# Mutating a minibinder against a ROK family protein

The target was a ROK family protein from Bacillaceae.

Target sequence: MLGSIEAGGTKMNCAIGDEHGNIIKQAQFPTTTPTENMQQLTNFFIENRVKAIGIGAFGPVNVDRNSELYGTILDTPKLAWRFFPFLKTLKDNLKIPIELQSDVNVAALGEAVHGSGKQDRTVLYITIGTGIGGGVVVNKQFLPNAQHPEMGHVWIKRTTDDTAPSNCPFHTDCFEGLASGPAIEKRWNANAKNLPADHPAWEIEANYIAQGVYQMMLAHAPDRIIIGGGVMKQPQLLPKIKQHIKAQLNGYAYYQALANLDDTIVLPALGDNAGLVGGLVFAAQIEKTPSA

Starting binder sequence: GAEERRRALEELKRRLYQIADEAGDGNASDEDFERAARETVEFIRDNLGDERLQRMATAQVKYDRDRGFTMRETADILANFAENVM

Predicted starting complex, target first:
Amino acid sequence: MLGSIEAGGTKMNCAIGDEHGNIIKQAQFPTTTPTENMQQLTNFFIENRVKAIGIGAFGPVNVDRNSELYGTILDTPKLAWRFFPFLKTLKDNLKIPIELQSDVNVAALGEAVHGSGKQDRTVLYITIGTGIGGGVVVNKQFLPNAQHPEMGHVWIKRTTDDTAPSNCPFHTDCFEGLASGPAIEKRWNANAKNLPADHPAWEIEANYIAQGVYQMMLAHAPDRIIIGGGVMKQPQLLPKIKQHIKAQLNGYAYYQALANLDDTIVLPALGDNAGLVGGLVFAAQIEKTPSA
Amino acid sequence: GAEERRRALEELKRRLYQIADEAGDGNASDEDFERAARETVEFIRDNLGDERLQRMATAQVKYDRDRGFTMRETADILANFAENVM
């Protein structure tokens, strides 16, 4: 059996399952203190004899395997978690192979192996929710980047009438600052789920998502683009996003996936389980690596 | 034993916050950060022995300095680190 951890700022999700993406047991704990959460995670896996664990972590966390700080928490507003050696503590407690990647990379891996991307070489996974992030998997492997690319903070162009402040504390015009769930709520002074399907918000949102996706599409040349996250639960968005991307391409569809956006740009087949399933796939890869 | 390690932790915290108090609210010097790293590394070496944790403490101080953290912020982080790994 294999283990999976989805480590977030508000909750810790964990699962036990197999390399085929079948979840046998799972648990969820609120993110509280390092001591409490490490005990909860350690107890969950000790009782079930897992062979390896794959971790998908919501930032900020160091994902650089060559860094002395690999697997440590970075600049979180939760001071007790800053500099906590999350990965090392679990490795010391469980004494099994454990490795860590960003949550969006692990979700991309889950979709690339068992989801919407299973027939594709290069899979791009983008999440639109409380924040915006992206992950890329090629040939069912993570890219060997030293640092996690912050796709959610590329610049995009505001529509003429949009004067609402960015929801990003750093940037006035970044992808996350203009298109995240909180950015929608700030722009319209309303909870996004309460906006009707024909509200003008959704055309603006689709425009902004399309701009971010377009840049990542040209930068990574993916065969499959998967757009998840809570904002994407609005069913009118995906068709509008595709229309805006097609307009931005303006005929510059130089490879097959760009010429067929209806097939290329999809929702996650694994839904909310992409991260947990991705962690099981990751754990299987870790188990197969000798002495690593 | 455990009581000796607890006393060593409280002494480390006192020294870290003394460095922070001496640095004030302004930009801490490279020497202030180096002192904080040495105090934390010595605590880990003497009470835990874990060489990886010693290297992690040094790397964390470099990270904090490069990011422009105040000495107070770094002292809080190192104190929390030491408590969490003990």
């Amino acid at each position: 059996m294999l283990g999976s951890i989805e480590a977030g700022g508000t909750k810790m999700n964990c699962a036990i399952g197999d390399e085929h993406g079948n979840i046998i047991k799972q648990a969820q704990f609120p993110t509280t203190t390092p001591t409490e959460n490490m005990q909860q995670l350690t107890n969950f896996f000790i009782e079930n004899r897992v062979k390896a664990i794959g971790i998908g972590a919501f930032g900020p966390v160091n994902v650089d395997r060559n860094s002395e700080l690999y697997g440590t928490i970075l600049d979180t507003p939760k001071l007790a978690w800053r500099f906590f050696p999350f990965l090392k503590t679990l490795k010391d407690n469980l004494k099994i192979p454990i490795e860590l990647q960003s949550d969006v990379n692990v979700a991309a891996l889950g979709e690339a192996v068992h989801g919407s991307g299973k027939q594709d070489r290069t899979v791009l996974y983008i999440t639109i929710g409380t924040g915006i992030g992206g992950g890329v998997v090629v040939n069912k492997q993570f890219l060997p980047n030293a640092q996690h690319p912050e796709m959610g903070h590329v610049w995009i162009k505001r529509t003429t009438d949009d004067t609402a402040p960015s929801n990003c504390p750093f940037h006035t015009d970044c992808f996350e600052g203009l298109a995240s769930g909180p950015a929608i709520e700030k722009r319209w002074n309303a909870n996004a789920k309460n906006l009707p399907a024909d509200h003008p918000a959704w055309e603006i949102e689709a425009n902004y998502i399309a701009q971010g996706v377009y840049q990542m599409m040209l930068a990574h040349a993916p065969d499959r683009i998967i757009i998840g996250g809570g904002v994407m639960k609005q069913p009118q968005l995906l068709p509008k996003i595709k229309q805006h991307i097609k307009a931005q391409l303006n005929g510059y569809a130089y490879y097959q996936a760009l010429a067929n956006l209806d097939d290329t740009i999809v929702l996650p087949a694994l839904g909310d389980n992409a991260g947990l399933v991705g962690g099981l796939v990751f754990a299987a890869q870790i188990e197969k690596t000798p002495s690593a | 034993g455990a009581e000796e390690r607890r006393r060593a932790l409280e002494e480390l915290k006192r020294r870290l916050y003394q460095i922070a108090d001496e640095a004030g609210d302004g930009n801490a010097s490279d020497e202030d950060f180096e002192r904080a790293a040495r105090e934390t590394v010595e605590f880990i070496r003497d009470n835990l022995g874990d060489e990886r944790l010693q290297r992690m403490a040094t790397a964390q101080v470099k990270y904090d300095r490069d990011r422009g953290f105040t000495m107070r912020e770094t002292a809080d982080i190192l104190a929390n680190f030491a408590e969490n790994v003990m």

All structures and binding outcomes here are predictions from modeling, not measurements.

## The target-facing side of helix 3

The first mutant changed the binder's methionine 56 to phenylalanine, and predicted recognition of the target was poorer. Met56, on helix 3, had rested against the target's Phe83 and Pro85, but the mutant could not be placed reliably. A rigid ring may have fitted less readily than a flexible chain.

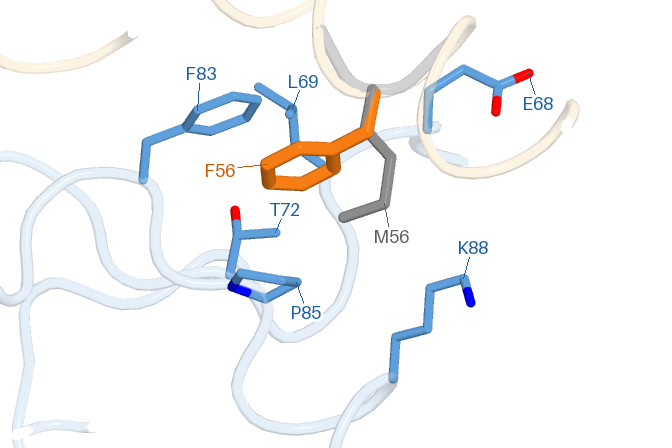
Methionine 56 to phenylalanine, laid onto the earlier pose near target Phe83 and Pro85, with the old side chain gray, the new one orange and target residues blue. The close-ups each come from a single predicted structure, whose polar contacts are dashed; the discussion ignores those that don't recur across predictions.

With arginine 67 changed to lysine, the mutant looked like a worse binder in the model than the running best, still the starting design. Arg67 had formed a salt bridge with the target's Asp75. Lysine kept the charge, yet its binding position was uncertain, perhaps because it has less reach and fewer hydrogen-bond donors.

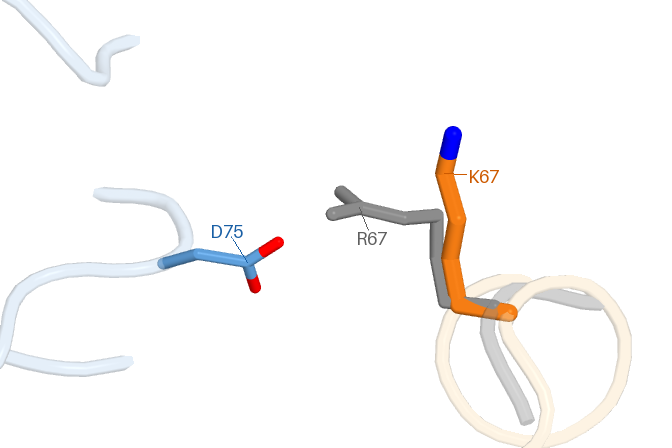
Arginine 67 to lysine, laid onto the earlier pose near target Asp75.

Changing arginine 52 to glutamate made for a better predicted binder. Arg52 had made a salt bridge and a backbone hydrogen bond with the target's Glu68, but it also lay against the target's positively charged Lys88. Glu52 gave up Glu68 and paired with Lys88, probably turning a repulsion into an attraction. This mutant became the running best.

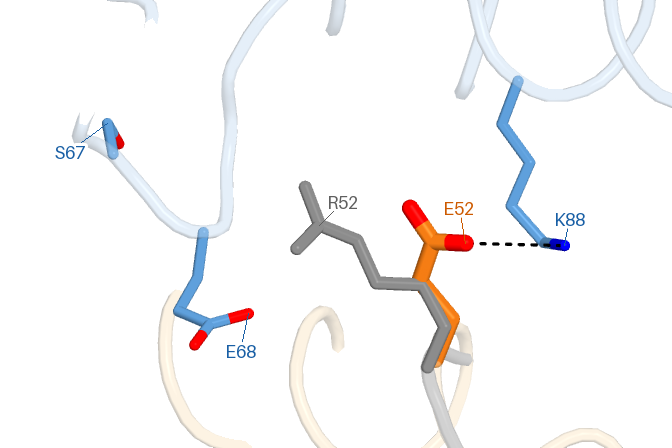
Arginine 52 to glutamate, with target Glu68 and Lys88.

When leucine 53 became glutamine, predicted binding suffered. Both side chains lay against the target's Lys88, so the contacts alone did not explain the loss. Leucine may be a better partner than a polar amide for lysine's hydrocarbon stem.

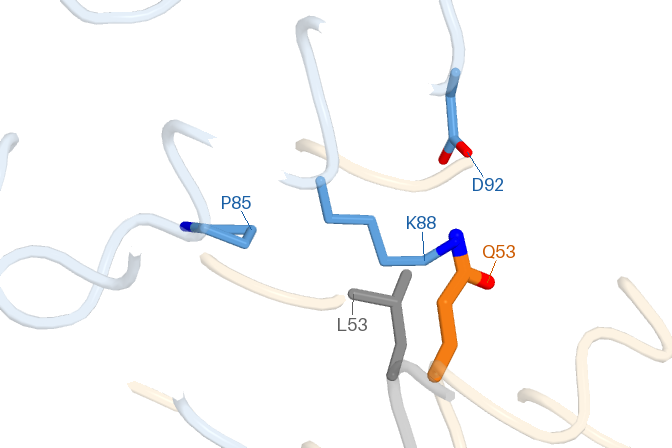
Leucine 53 to glutamine, with target Pro85, Lys88 and Asp92.

For leucine 53 to tyrosine together with glutamine 60 to phenylalanine, the computed verdict was strongly unfavorable. The original residues had touched the target's Lys88 and Phe83, respectively, and no dependable complex emerged with the two rings. Crowding was plausible, but neither mutation could be blamed alone.

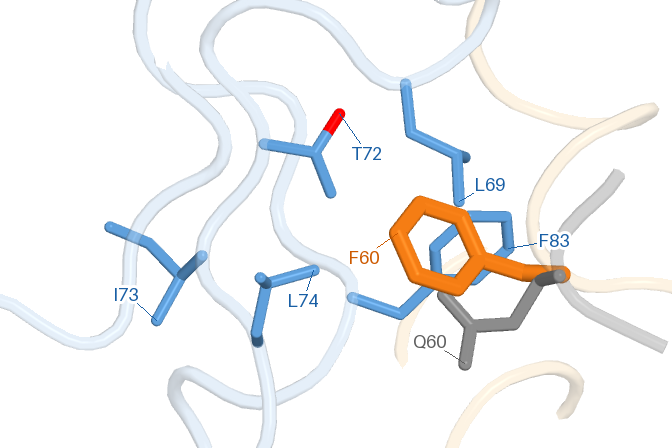
Glutamine 60 to phenylalanine, laid onto the earlier pose near target Leu69, Leu74 and Phe83.

The binder with glutamine 60 changed to isoleucine was expected to bind far more avidly than the running best. Like glutamine, isoleucine met the target's Phe83, but its nonpolar surface probably suited the ring better. Elsewhere, the binder's Met56 gained contact with the target's Leu69, while its Arg67 lost the salt bridge to Asp75, which was evidently dispensable here. Ile60 joined Glu52 in the running best.

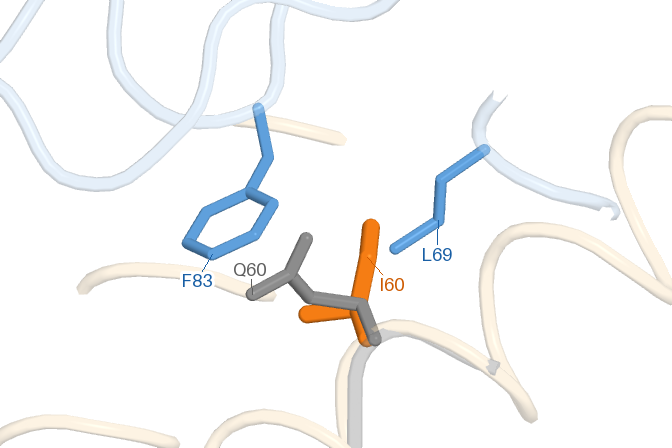
Glutamine 60 to isoleucine, with target Leu69 and Phe83.

## Around the target's Lys88

In the glutamate 52 to alanine mutant, predicted recognition was much poorer. Alanine had neither the charge nor the length to reproduce glutamate's salt bridge with the target's Lys88, and the model found no convincing way to seat the binder. Simply having no positive charge here seemed insufficient.

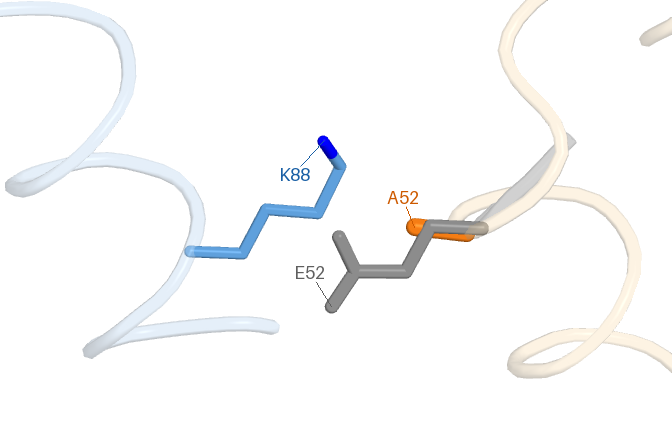
Glutamate 52 to alanine, laid onto the earlier pose near target Lys88.

A mutant combining leucine 53 to phenylalanine with phenylalanine 69 to histidine looked like a worse binder in the prediction. Phe53 reached the target's Pro85 as well as Lys88, whereas His69, in the loop after helix 3, only grazed the target's Asp75, against which the binder's Phe69 had rested. The extra contact did not yield a net gain, though the two effects could not be separated.

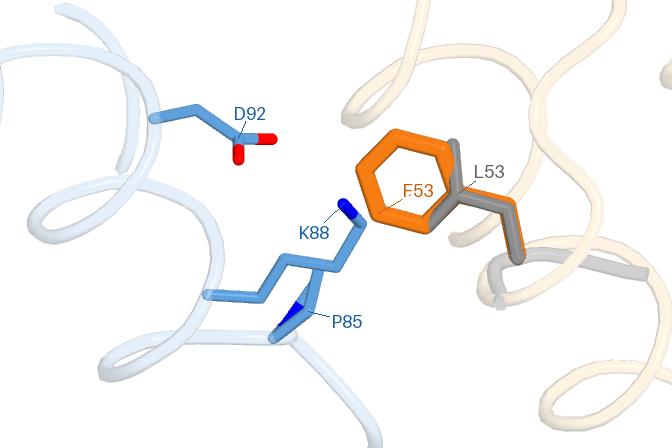
Leucine 53 to phenylalanine, with target Pro85, Lys88 and Asp92.

Changing glutamate 52 to tryptophan made for a far worse predicted binder. The charge pairing with the target's Lys88 was no longer possible, and the placement became unreliable. With both a small and a large neutral residue faring badly, the negative charge was probably what mattered.

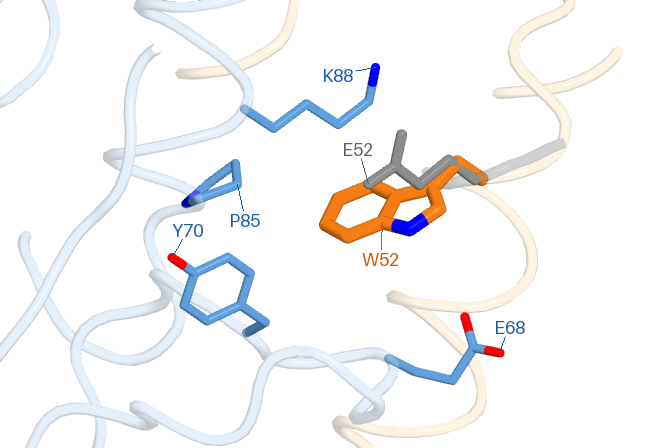
Glutamate 52 to tryptophan, with target Glu68, Pro85 and Lys88.

## Helix 4 and the edges of the interface

When isoleucine 77 on helix 4 became valine, predicted binding was essentially unaffected. The smaller side chain still met the target's Arg82 and Phe83. The binder's Tyr63 gained a hydrogen bond to the target's Asp75, and its Asp64 a salt bridge to Arg82, while its Met56 and Phe69 lost touch with the target's Leu69 and Asp75, respectively. These shifts may have offset one another, and Ile77 stayed.

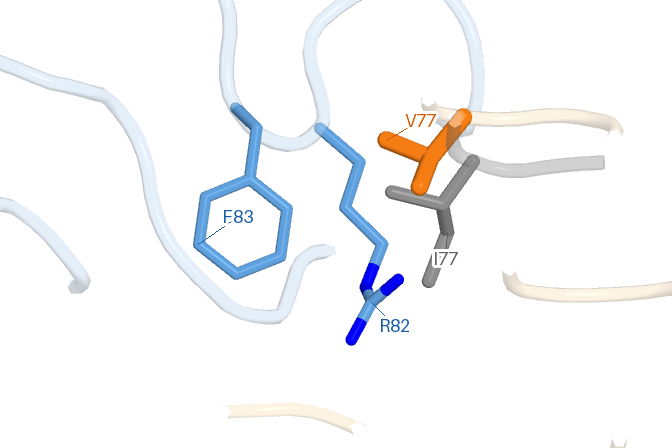
Isoleucine 77 to valine, with target Arg82 and Phe83.

For asparagine 80 to glutamine, the computed verdict was neutral. The binder's Asn80 had hydrogen-bonded to the backbone of the target's Leu79 and Ala80, whereas glutamine merely leaned on Ala80. Those bonds apparently added little, and the running best was unchanged.

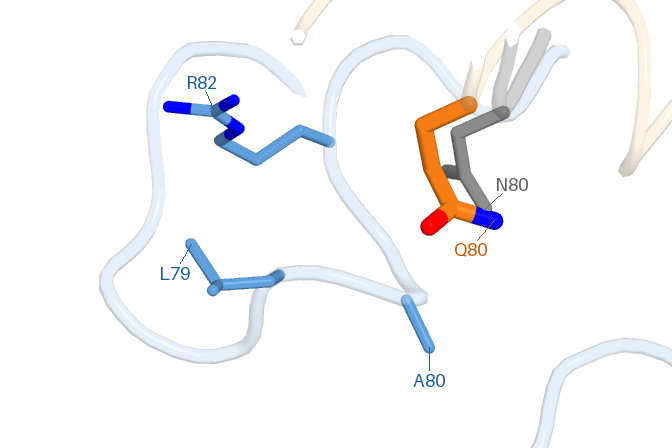
Asparagine 80 to glutamine, with target Leu79, Ala80 and Arg82.

The binder with aspartate 50 changed to glutamate was expected to bind far less avidly than the running best. In the loop before helix 3, either acid formed a salt bridge with the target's Lys88 and sat near the like charge of its Asp92. The binder's Met56 lost contact with the target's Leu69, but so it had in the Val77 mutant without a net cost. The contacts left this large drop unexplained.

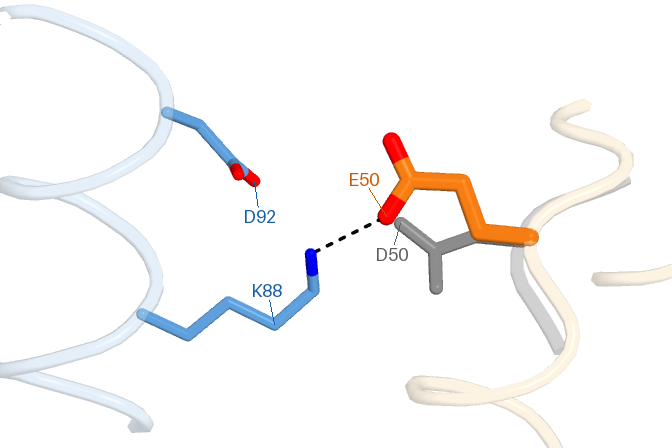
Aspartate 50 to glutamate, with target Lys88 and Asp92.

In the mutant pairing alanine 59 to tyrosine with isoleucine 77 to leucine, predicted recognition was much poorer. Tyr59 on helix 3 still touched the target's Leu69, and Leu77 still touched its Arg82 and Phe83. The binder's Phe69 shifted from Asp75 to Arg82, its Tyr63 met Asp75, and its Asp64 paired with Arg82. Tyrosine's bulk or leucine's different branching may have disturbed the fit, but neither was tested alone.

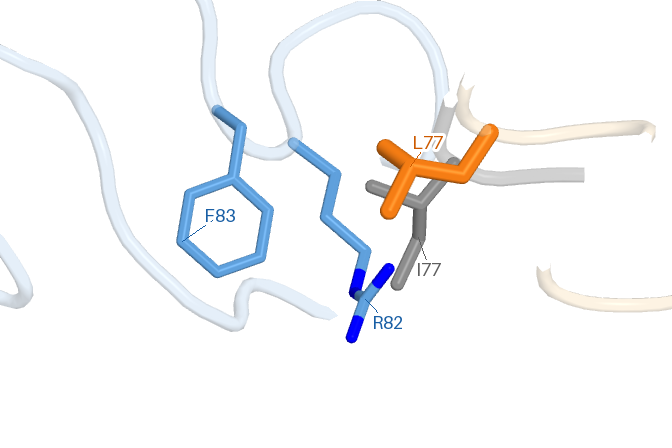
Isoleucine 77 to leucine, with target Arg82 and Phe83.

With asparagine 80 changed to isoleucine, the modeled binder looked neither better nor worse than the running best. Nonpolar contact with the target's Leu79 and Ala80 replaced the backbone hydrogen bonds. The binder's Tyr63 engaged the target's Asp75 in place of Phe69, and its Asp64 again paired with Arg82. Position 80 appeared tolerant, and asparagine was kept.

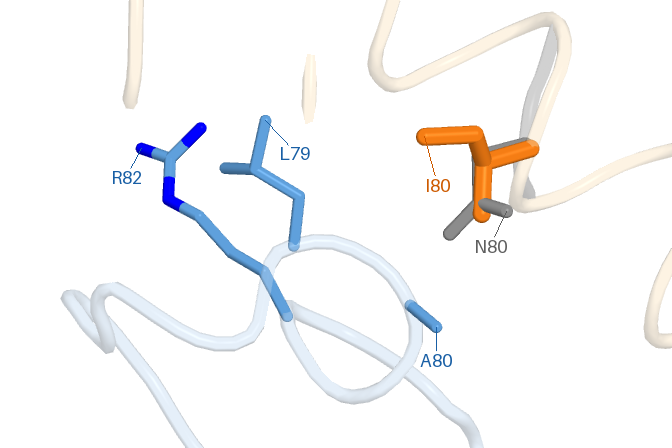
Asparagine 80 to isoleucine, with target Leu79, Ala80 and Arg82.

## Across helices 3 and 4

Changing arginine 55 to tryptophan along with asparagine 84 to glutamate made for a far worse predicted binder. Arg55 had formed a salt bridge with the target's Glu68, while Asn84 had touched the target's Phe84 and hydrogen-bonded to the backbone of its Ala80. The mutant had no trustworthy bound arrangement. Losing the charge pair or replacing the amide with an acid could each have been responsible.

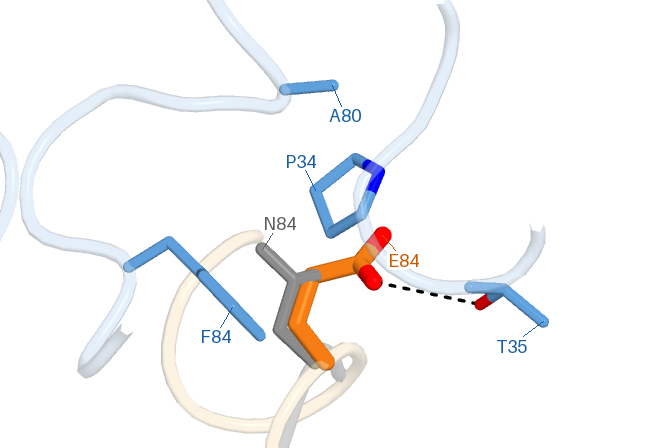
Asparagine 84 to glutamate, with target Pro34, Ala80 and Phe84.

When glutamate 52 to tryptophan was combined with asparagine 84 to aspartate, predicted binding suffered badly. The binder could not be positioned with confidence. Aspartate lacks the amide that can donate a hydrogen bond to the target's Ala80 backbone, but Trp52, unable to form the salt bridge to Lys88, had already caused a large loss alone. This mutant therefore revealed little about position 84.

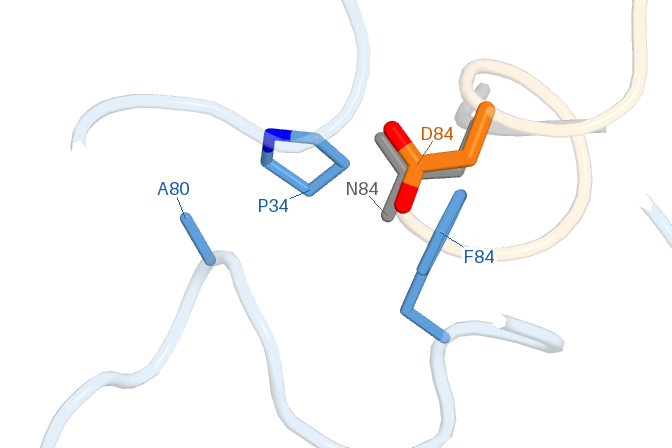
Asparagine 84 to aspartate, with target Pro34, Ala80 and Phe84.

For methionine 56 to isoleucine together with aspartate 64 to leucine, the computed verdict was favorable. Met56 had rested on the target's Leu69, Pro85 and Lys88, while Ile56 only brushed these and the target's Glu68 and Thr72. Farther along helix 3, Asp64 had scarcely reached the target's Phe83, and Leu64 settled against it. More nonpolar cover for that ring could explain the gain, although neither mutation was isolated. Both were carried forward.

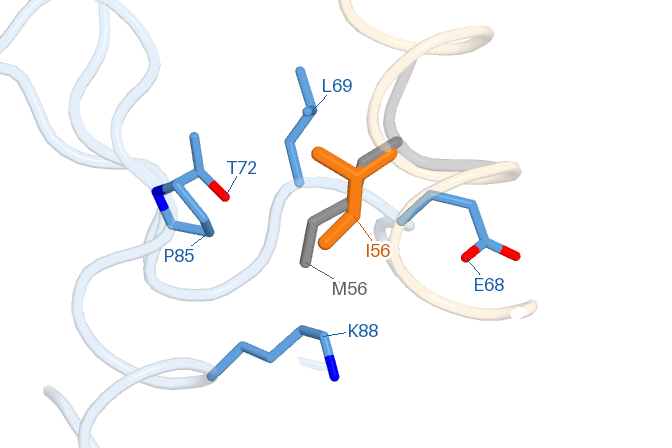
Methionine 56 to isoleucine, with target Glu68, Leu69, Thr72, Pro85 and Lys88.

## The whole interface

That last mutant was the best overall, carrying Glu52, Ile56, Ile60 and Leu64. It had a confidently modeled interface and was predicted to bind far better than the starting design.

Final binder sequence: GAEERRRALEELKRRLYQIADEAGDGNASDEDFERAARETVEFIRDNLGDEELQRIATAIVKYLRDRGFTMRETADILANFAENVM

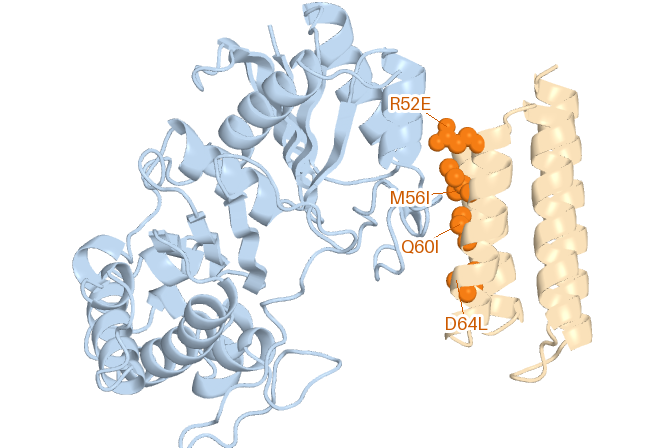
The final complex, with the target pale blue, the binder pale orange and the side chains that differ from the start as orange spheres.

The predictions favored nonpolar cover for the target's Phe83 and negative charge beside its Lys88. Around Phe83, that meant isoleucine at binder position 60, isoleucine or valine at 77, and Leu64, whose benefit was seen only together with Ile56. Around Lys88, it meant glutamate at 52 and the shorter acid, aspartate, at 50, with leucine at 53.

The favored design also kept Arg55 paired with the target's Glu68, Ala59 and Tyr63 against its Leu69, and Phe69 against its Asp75. On helix 4, the binder's Phe81 and Val85 met the target's Pro85, and Asn84 bonded to the backbone of Ala80. None of these was tested alone. Position 80 accepted either an amide or isoleucine.

The predictions argued against arginine, alanine or tryptophan at 52, glutamine at 53, glutamate at 50 and, in the starting design, lysine at 67. Every mutant that introduced an aromatic ring on helix 3 also fared worse, though several carried a second mutation. For the nonpolar contacts on that helix, they favored medium-sized aliphatic side chains over added bulk.